# Exploring substitutions in a minibinder for HypC

The target is the hydrogenase maturation factor HypC from Bacillota.

Target sequence: MCLAIPGTITAIEQEEAVVDYGGTTRRASIRLLPDSTIGDTVLVHAGFVIQKLDPESGAELEALLKEIESL

Starting binder sequence: SSLADRLAANLSPEQKRKVVDLLMKKAKANGAQDLARTLAKVKKEGYEAAEEDLKNLGAKYYRKGDRRVHIYIVAFIALFHPPQ

Folding the sequences together gives this model.
């Protein structure tokens, strides 16, 4: 499985990120992507951060979602 | 991420069809015919029929470094994946 619902890292304690999904948070290990940091937009699967969007990708995702909102 | 959650919770079936059409158009415009075909499958058969294909395409376009097409796939999954 290579994709999950994207969320934003709002806190990191040791090797565990708190990922926000619009008011609901989930914890995920950053062991697979140890350079994860607060503010990253990430995909989580099976309790692990498995992919992160770089800042440009995160901004483009947000812009696309806003376009969709206006349909 | 909160925008994605609000949209996922609030899109009507008609709005979801418009999203599929928009992303098919963007996929074609970026040369991603495999994604366009998979989105057409969603339109005809629903998200669940295409879920595995979408995951494979997400990995493919991530590895290719095709940031734009990868973002289309991520957005689609964020909006259509069943809630937990």
């Amino acid at each position: 499985m290579c994709l999950a619902i994207p969320g934003t890292i709002t806190a990191i304690e040791q090797e565990e990120a708190v990922v926000d999904y619009g008011g609901t948070t989930r914890r995920a290990s950053i062991r697979l992507l140890p350079d994860s940091t607060i503010g990253d937009t990430v995909l989580v699967h099976a309790g692990f951060v498995i992919q992160k969007l770089d800042p440009e990708s995160g901004a483009e995702l947000e812009a696309l979602l806003k376009e969709i909102e206006s349909l | 991420s909160s925008l994605a959650d609000r949209l996922a919770a609030n899109l009507s079936p008609e709005q979801k069809r418009k999203v599929v059409d928009l992303l098919m158009k963007k996929a074609k415009a970026n040369g991603a015919q495999d994604l366009a075909r998979t989105l057409a499958k969603v339109k005809k058969e629903g998200y669940e029929a295409a879920e595995e294909d979408l995951k494979n395409l997400g990995a493919k376009y991530y590895r290719k470094g095709d940031r734009r097409v990868h973002i289309y796939i991520v957005a689609f999954i964020a909006l259509f994946h069943p809630p937990q």

All structures and binding outcomes here are computed predictions, untested by experiment.

## 1. Candidate E51V, R63M, I71T

Together, E51V, R63M and I71T score level with the starting design, which remains the incumbent. On binder helix 4, position 51 makes no steady contact as either residue, while Met63 gains one with the target's Pro34. On helix 5, the smaller Thr71 keeps isoleucine's contacts with target Glu60 and Leu61 but loses Ser57.

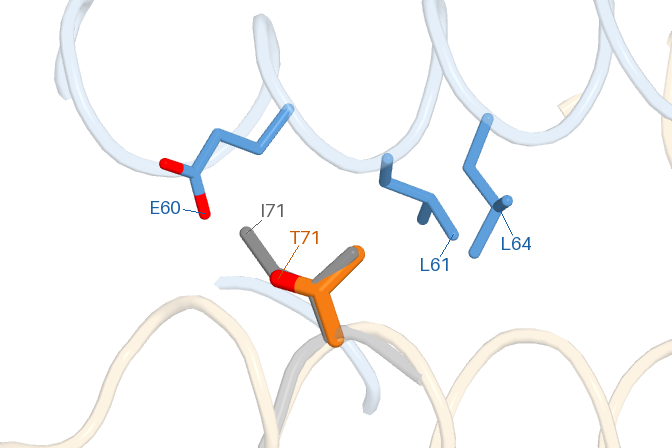
I71T with the old binder overlaid on the new pose, showing the old side chain in gray, the new in orange, and target Glu60, Leu61 and Leu64 in blue. Throughout, dashed lines are the polar contacts of just the one model drawn; the description keeps to bonds found in a majority of the models.

## 2. Candidate L3K, L23V, H70N

The combination of L3K, L23V and H70N is predicted to impair binding. In the incumbent, Leu3 on helix 1 rests against target Leu65 and Lys66, Leu23 on helix 2 meets target Leu64, and His70 on helix 5 has no steady partner. Losing hydrophobic bulk may hurt, but the candidate cannot be placed reliably on the target, so the cause stays open.

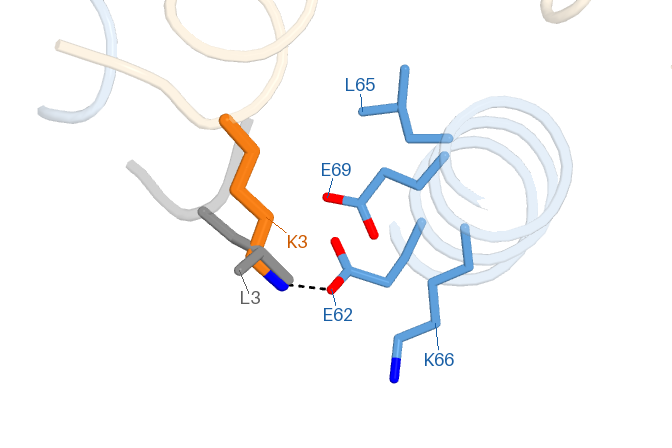
L3K with target Glu62, Leu65, Lys66 and Glu69.

## 3. Candidate D5E, L22F, K55I, R63M

With D5E, L22F, K55I and R63M, the candidate scores above the incumbent and replaces it. On helix 2, Leu22 reaches target Glu67 and Leu71, and the larger Phe22 adds Leu64 and Ile68. On helix 4, Ile55 lies against target Arg31 and Phe48, where lysine has no lasting contact. Glu5 on helix 1 newly meets target His45, and Met63 again finds Pro34. Covering more hydrophobic surface plausibly helps, though no single substitution can take the credit.

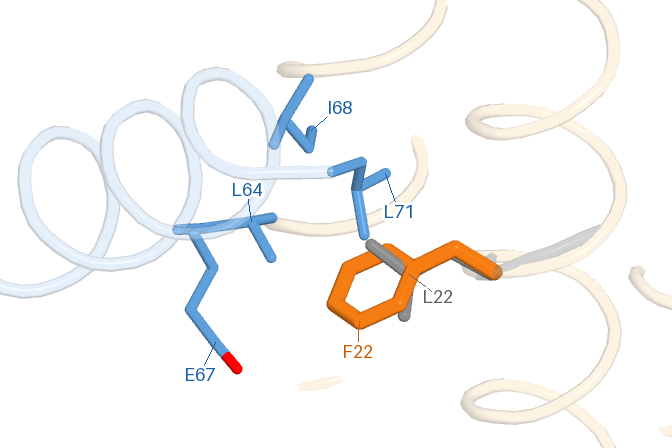
L22F with target Leu64, Glu67, Ile68 and Leu71, the old binder overlaid on the new pose.

## 4. Candidate R17E, I55L, I71T

The predicted effect of R17E, I55L and I71T is neutral, so the incumbent stays. Position 17 on helix 2 engages the target with neither charge. Leu55 keeps isoleucine's partners and adds target Leu32, while Thr71 adds target Leu64 to Glu60 and Leu61. Touching more residues does not necessarily improve a prediction.

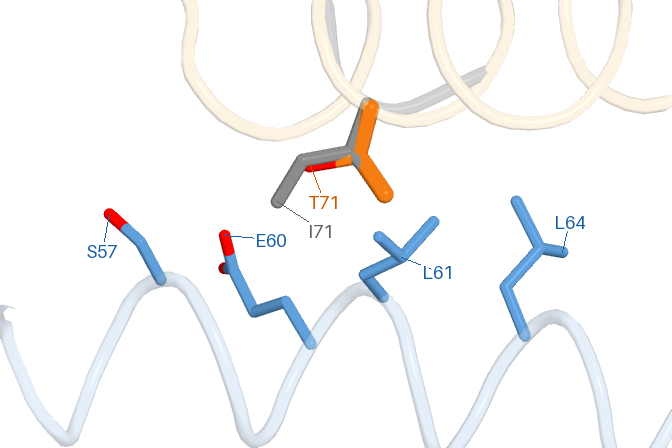
I71T with target Ser57, Glu60, Leu61 and Leu64.

## 5. Candidate Q84V

Q84V leaves predicted binding about the same and is not kept. The binder's terminal Gln84 lies against target Ala46 and Gly47, whereas valine only grazes Ala46. Binder Leu23 also loses target Leu64. The tail's contacts appear to contribute little.

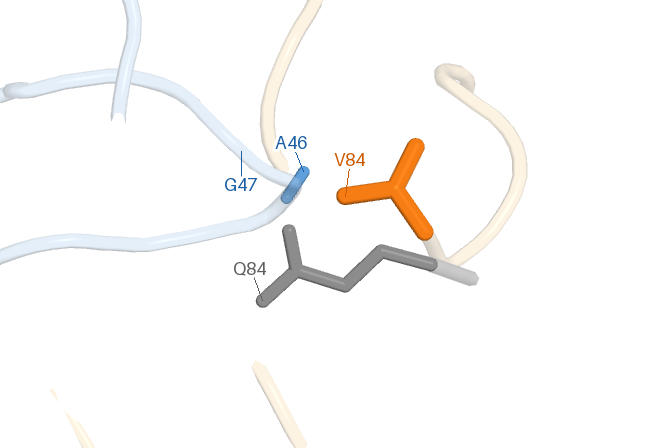
Q84V with target Ala46 and Gly47.

## 6. Candidate Y62N, M63K, A78I

A binder carrying Y62N, M63K and A78I is predicted to bind more tightly and becomes the incumbent. On helix 4, Asn62 retains tyrosine's contacts with target Leu33 and Pro34 and its hydrogen bond to Asp35, while trading packing against Asp35 for a hydrogen bond to that residue's backbone. Lys63 meets Pro34 as methionine does.

On helix 5, Ala78 touches only target His45, with a backbone hydrogen bond. Ile78 loses that bond but extends to target Leu3 and Ile50, suitable partners for a branched hydrocarbon. Binder Ile77 and His81 lose target Phe48. This comparison alone cannot apportion the gain.

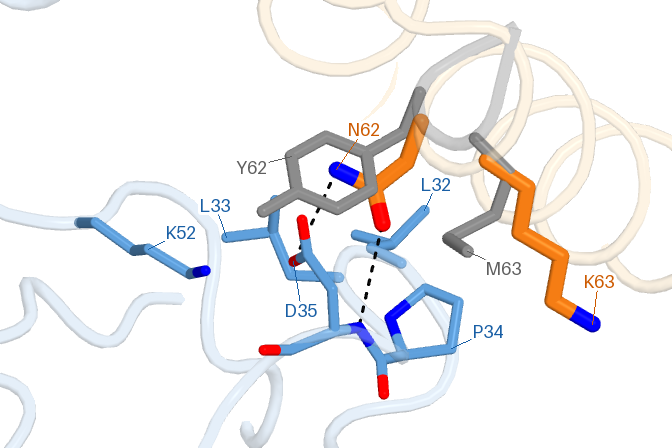
Y62N and M63K with target Leu32, Leu33, Pro34 and Asp35.

## 7. Candidate I78A

The reversion I78A scores below the incumbent. Alanine recovers the backbone hydrogen bond to target His45, and binder Ile77 and His81 regain Phe48, but contact with target Leu3 and Ile50 disappears. This isolates a benefit of Ile78, probably because its hydrophobic packing outweighs what alanine restores.

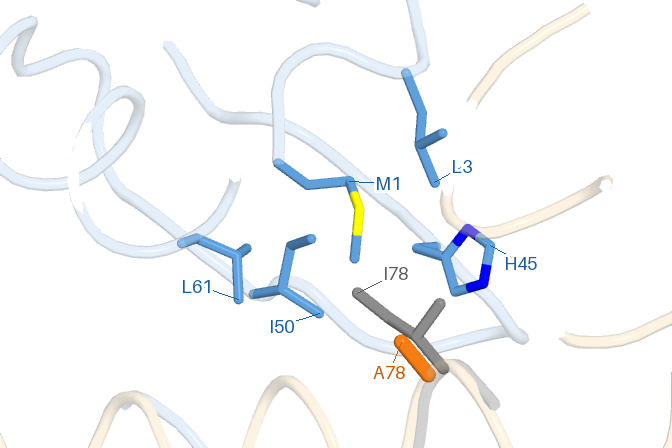
I78A with target Leu3, His45, Ile50 and Leu61.

## 8. Candidate I55L, N62Y, I71T

For I55L, N62Y and I71T together, the predicted effect is negative. Leu55 adds target Leu32 and Thr71 adds target Leu64, but Tyr62 gives up the hydrogen bond to the backbone of target Asp35. Binder Ala59 loses Pro34, while Ile77 and His81 regain Phe48. Since I55L and I71T belong to the neutral candidate 4, suspicion falls on the bulky tyrosine, without proof.

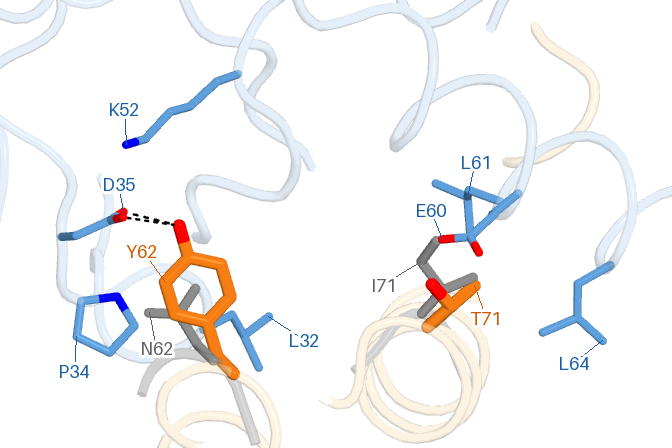
N62Y and I71T with target Pro34, Asp35, Glu60, Leu61 and Leu64.

## 9. Candidate E52Y

With E52Y, the design is predicted to bind more weakly. Glu52 on helix 4 forms a salt bridge with target Arg31, which the uncharged tyrosine merely brushes. Binder Leu79 also loses target Leu65. The missing charge pair is the likeliest explanation, and glutamate stays.

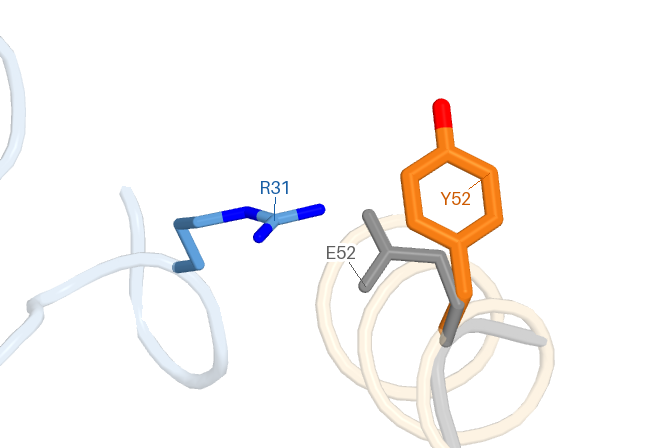
E52Y with target Arg31.

## 10. Candidate R6Y, I55W, N62A

Combining R6Y, I55W and N62A is predicted to impair binding. On helix 1, Tyr6 loses arginine's faint contact with target Glu69. Trp55 keeps target Phe48 but exchanges Arg31 for Leu32. Ala62 lacks asparagine's hydrogen bonds to target Asp35 and only skims Leu32, Leu33 and Pro34. A looser hold on this loop is a plausible cause, although the new aromatic residues may share the blame.

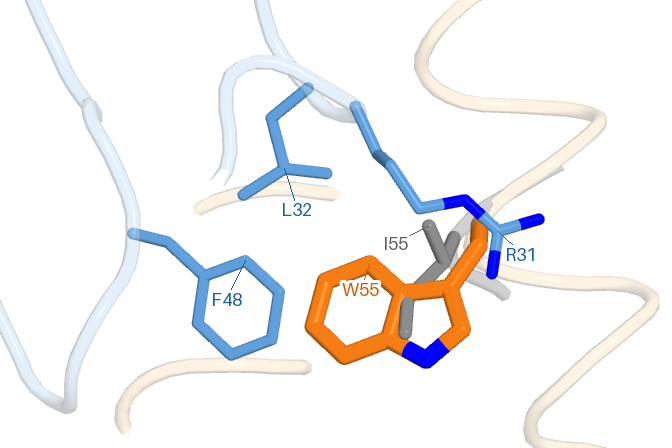
I55W with target Arg31, Leu32 and Phe48.

## 11. Candidate K26R

K26R scores about even with the incumbent and is set aside. Either side chain on helix 2 forms a salt bridge with target Glu67, suggesting that these two ways of presenting a positive charge are interchangeable here.

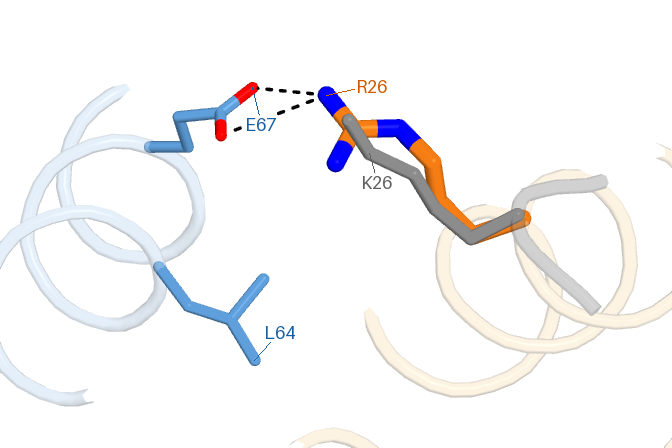
K26R with target Leu64 and Glu67.

## 12. Candidate L3E

L3E has no appreciable predicted effect, and the incumbent stands. The binder's Leu3 lies against target Leu65, Lys66 and Glu69, whereas glutamate finds no steady partner. Binder Leu7 and Leu23 lose target Leu65 and Leu64 respectively, and His81 gains Phe48. The contacts do not readily explain why these losses are tolerated.

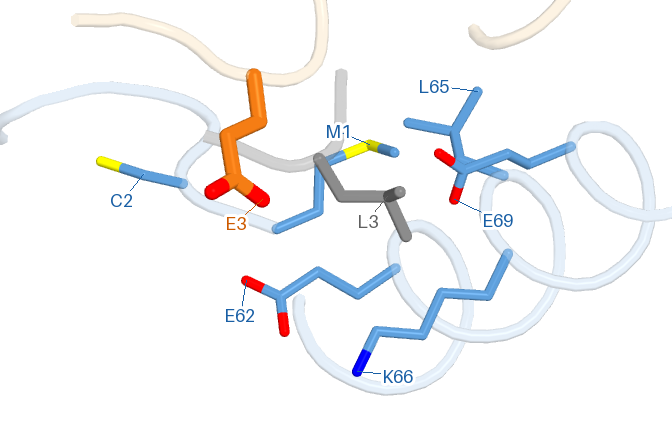
L3E with target Met1, Leu65, Lys66 and Glu69.

## 13. Candidate L3K

On its own, L3K scores level with the incumbent and is not adopted. Lysine leaves leucine's partners for target Met1. Binder His81 gains Phe48, Lys18 loses target Leu71, and Asn62 loses a hydrogen bond to Asp35. Binder position 3 thus appears to accept either charge. That points toward L23V or H70N as the trouble in candidate 2, although the surrounding sequence differs.

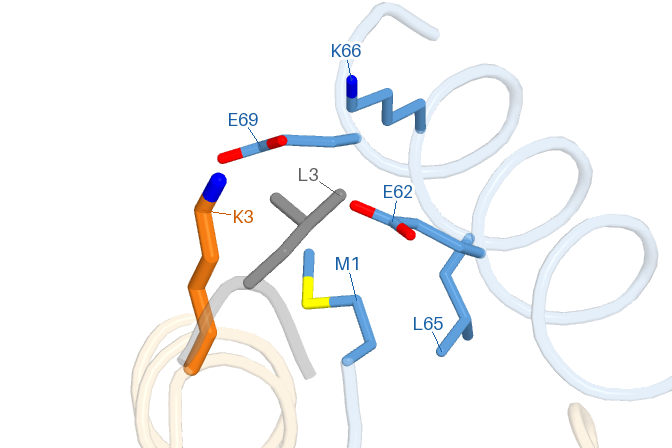
L3K with target Met1, Leu65, Lys66 and Glu69.

## 14. Candidate I71T

I71T alone is predicted to improve binding, giving a new incumbent. Both side chains touch target Glu60 and Leu61, so the contacts do not explain the gain. A smaller, more polar residue may suit a spot beside a carboxylate. The same substitution appears in candidates 1, 4 and 8, where accompanying changes or a different background may hide its value.

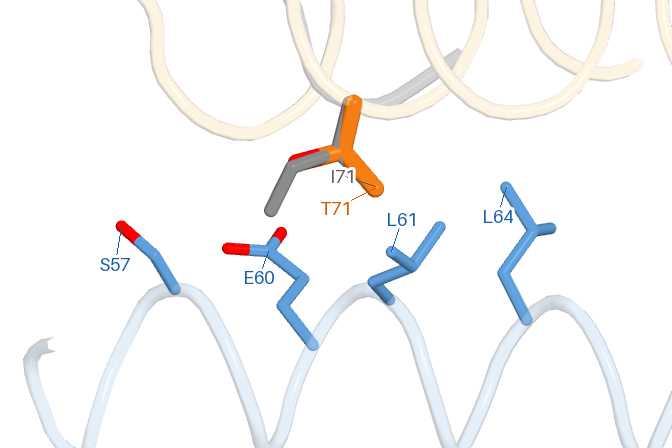
I71T with target Ser57, Glu60, Leu61 and Leu64.

## 15. Candidate I78A

Applied to the Thr71 design, I78A scores far below the incumbent. Here Ile78 reaches target Leu3, His45, Ile50 and Leu61 and also makes the backbone hydrogen bond to His45. Alanine keeps only the His45 interactions. The penalty may be larger than in candidate 7 because more packing is lost and there is no hydrogen bond to recover.

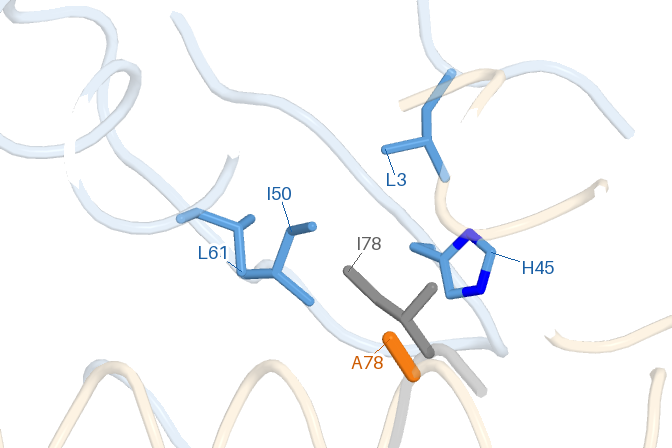
I78A with target Leu3, His45, Ile50 and Leu61.

## 16. Candidate L79G

The predicted effect of L79G is negative. Leu79 on helix 5 rests against target Ile68, a contact glycine loses. Binder Lys26 also loses its salt bridge to Glu67, and Thr71 its contact with Glu60. A new salt bridge from binder Arg67 to Asp54 and a contact between Ile78 and target Leu65 apparently fail to compensate. Glycine may also loosen the helix.

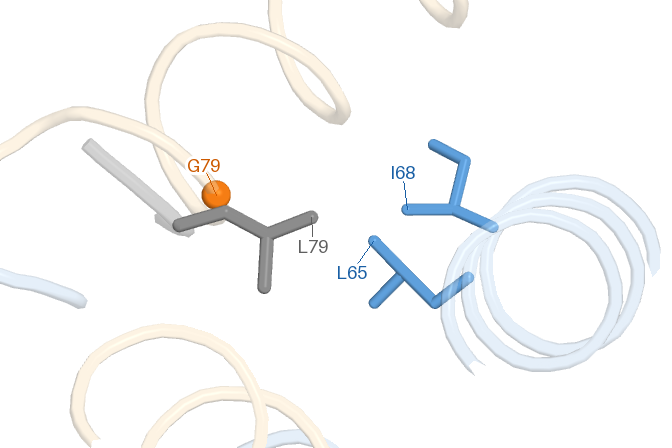
L79G with target Leu65 and Ile68.

## The final design and what HypC favors

Candidate 14 is the best overall and scores far above the starting design. It carries D5E, L22F, K55I, Y62N, R63K, I71T and A78I, and its interface is predicted with confidence.

Final binder sequence: SSLAERLAANLSPEQKRKVVDFLMKKAKANGAQDLARTLAKVKKEGYEAAEEDLINLGAKYNKKGDRRVHTYIVAFIILFHPPQ

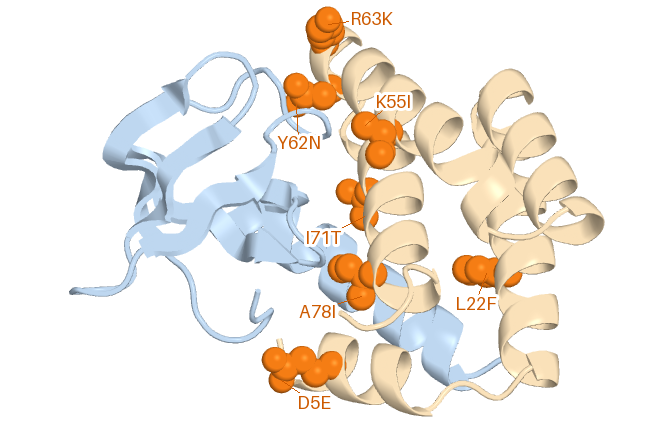
The final complex, with the target in pale blue, the binder in pale orange and side chains that differ from the start as orange spheres.

The predictions favor substantial hydrophobic side chains against the target's nonpolar surface. The clearest case is isoleucine at binder position 78, spanning target Leu3, His45, Ile50 and Leu61, followed by leucine at 79 against Ile68. Binder Phe22 along the target's C-terminal helix and Ile55 beside Phe48 fit this pattern, though their benefit is seen only within a group.

Around that core, the predictions favor matched polar residues: glutamate at 52 for target Arg31, lysine or arginine at 26 for Glu67, and threonine over isoleucine at 71 beside Glu60. Asparagine at 62, hydrogen bonded to target Asp35, also looks preferable, though it is never tested alone.

Binder positions 3 and 84 tolerate the single substitutions tried. The changes to avoid, by these predictions, are shrinking 78 or 79, removing the charge at 52 and, less certainly, putting tyrosine or alanine at 62.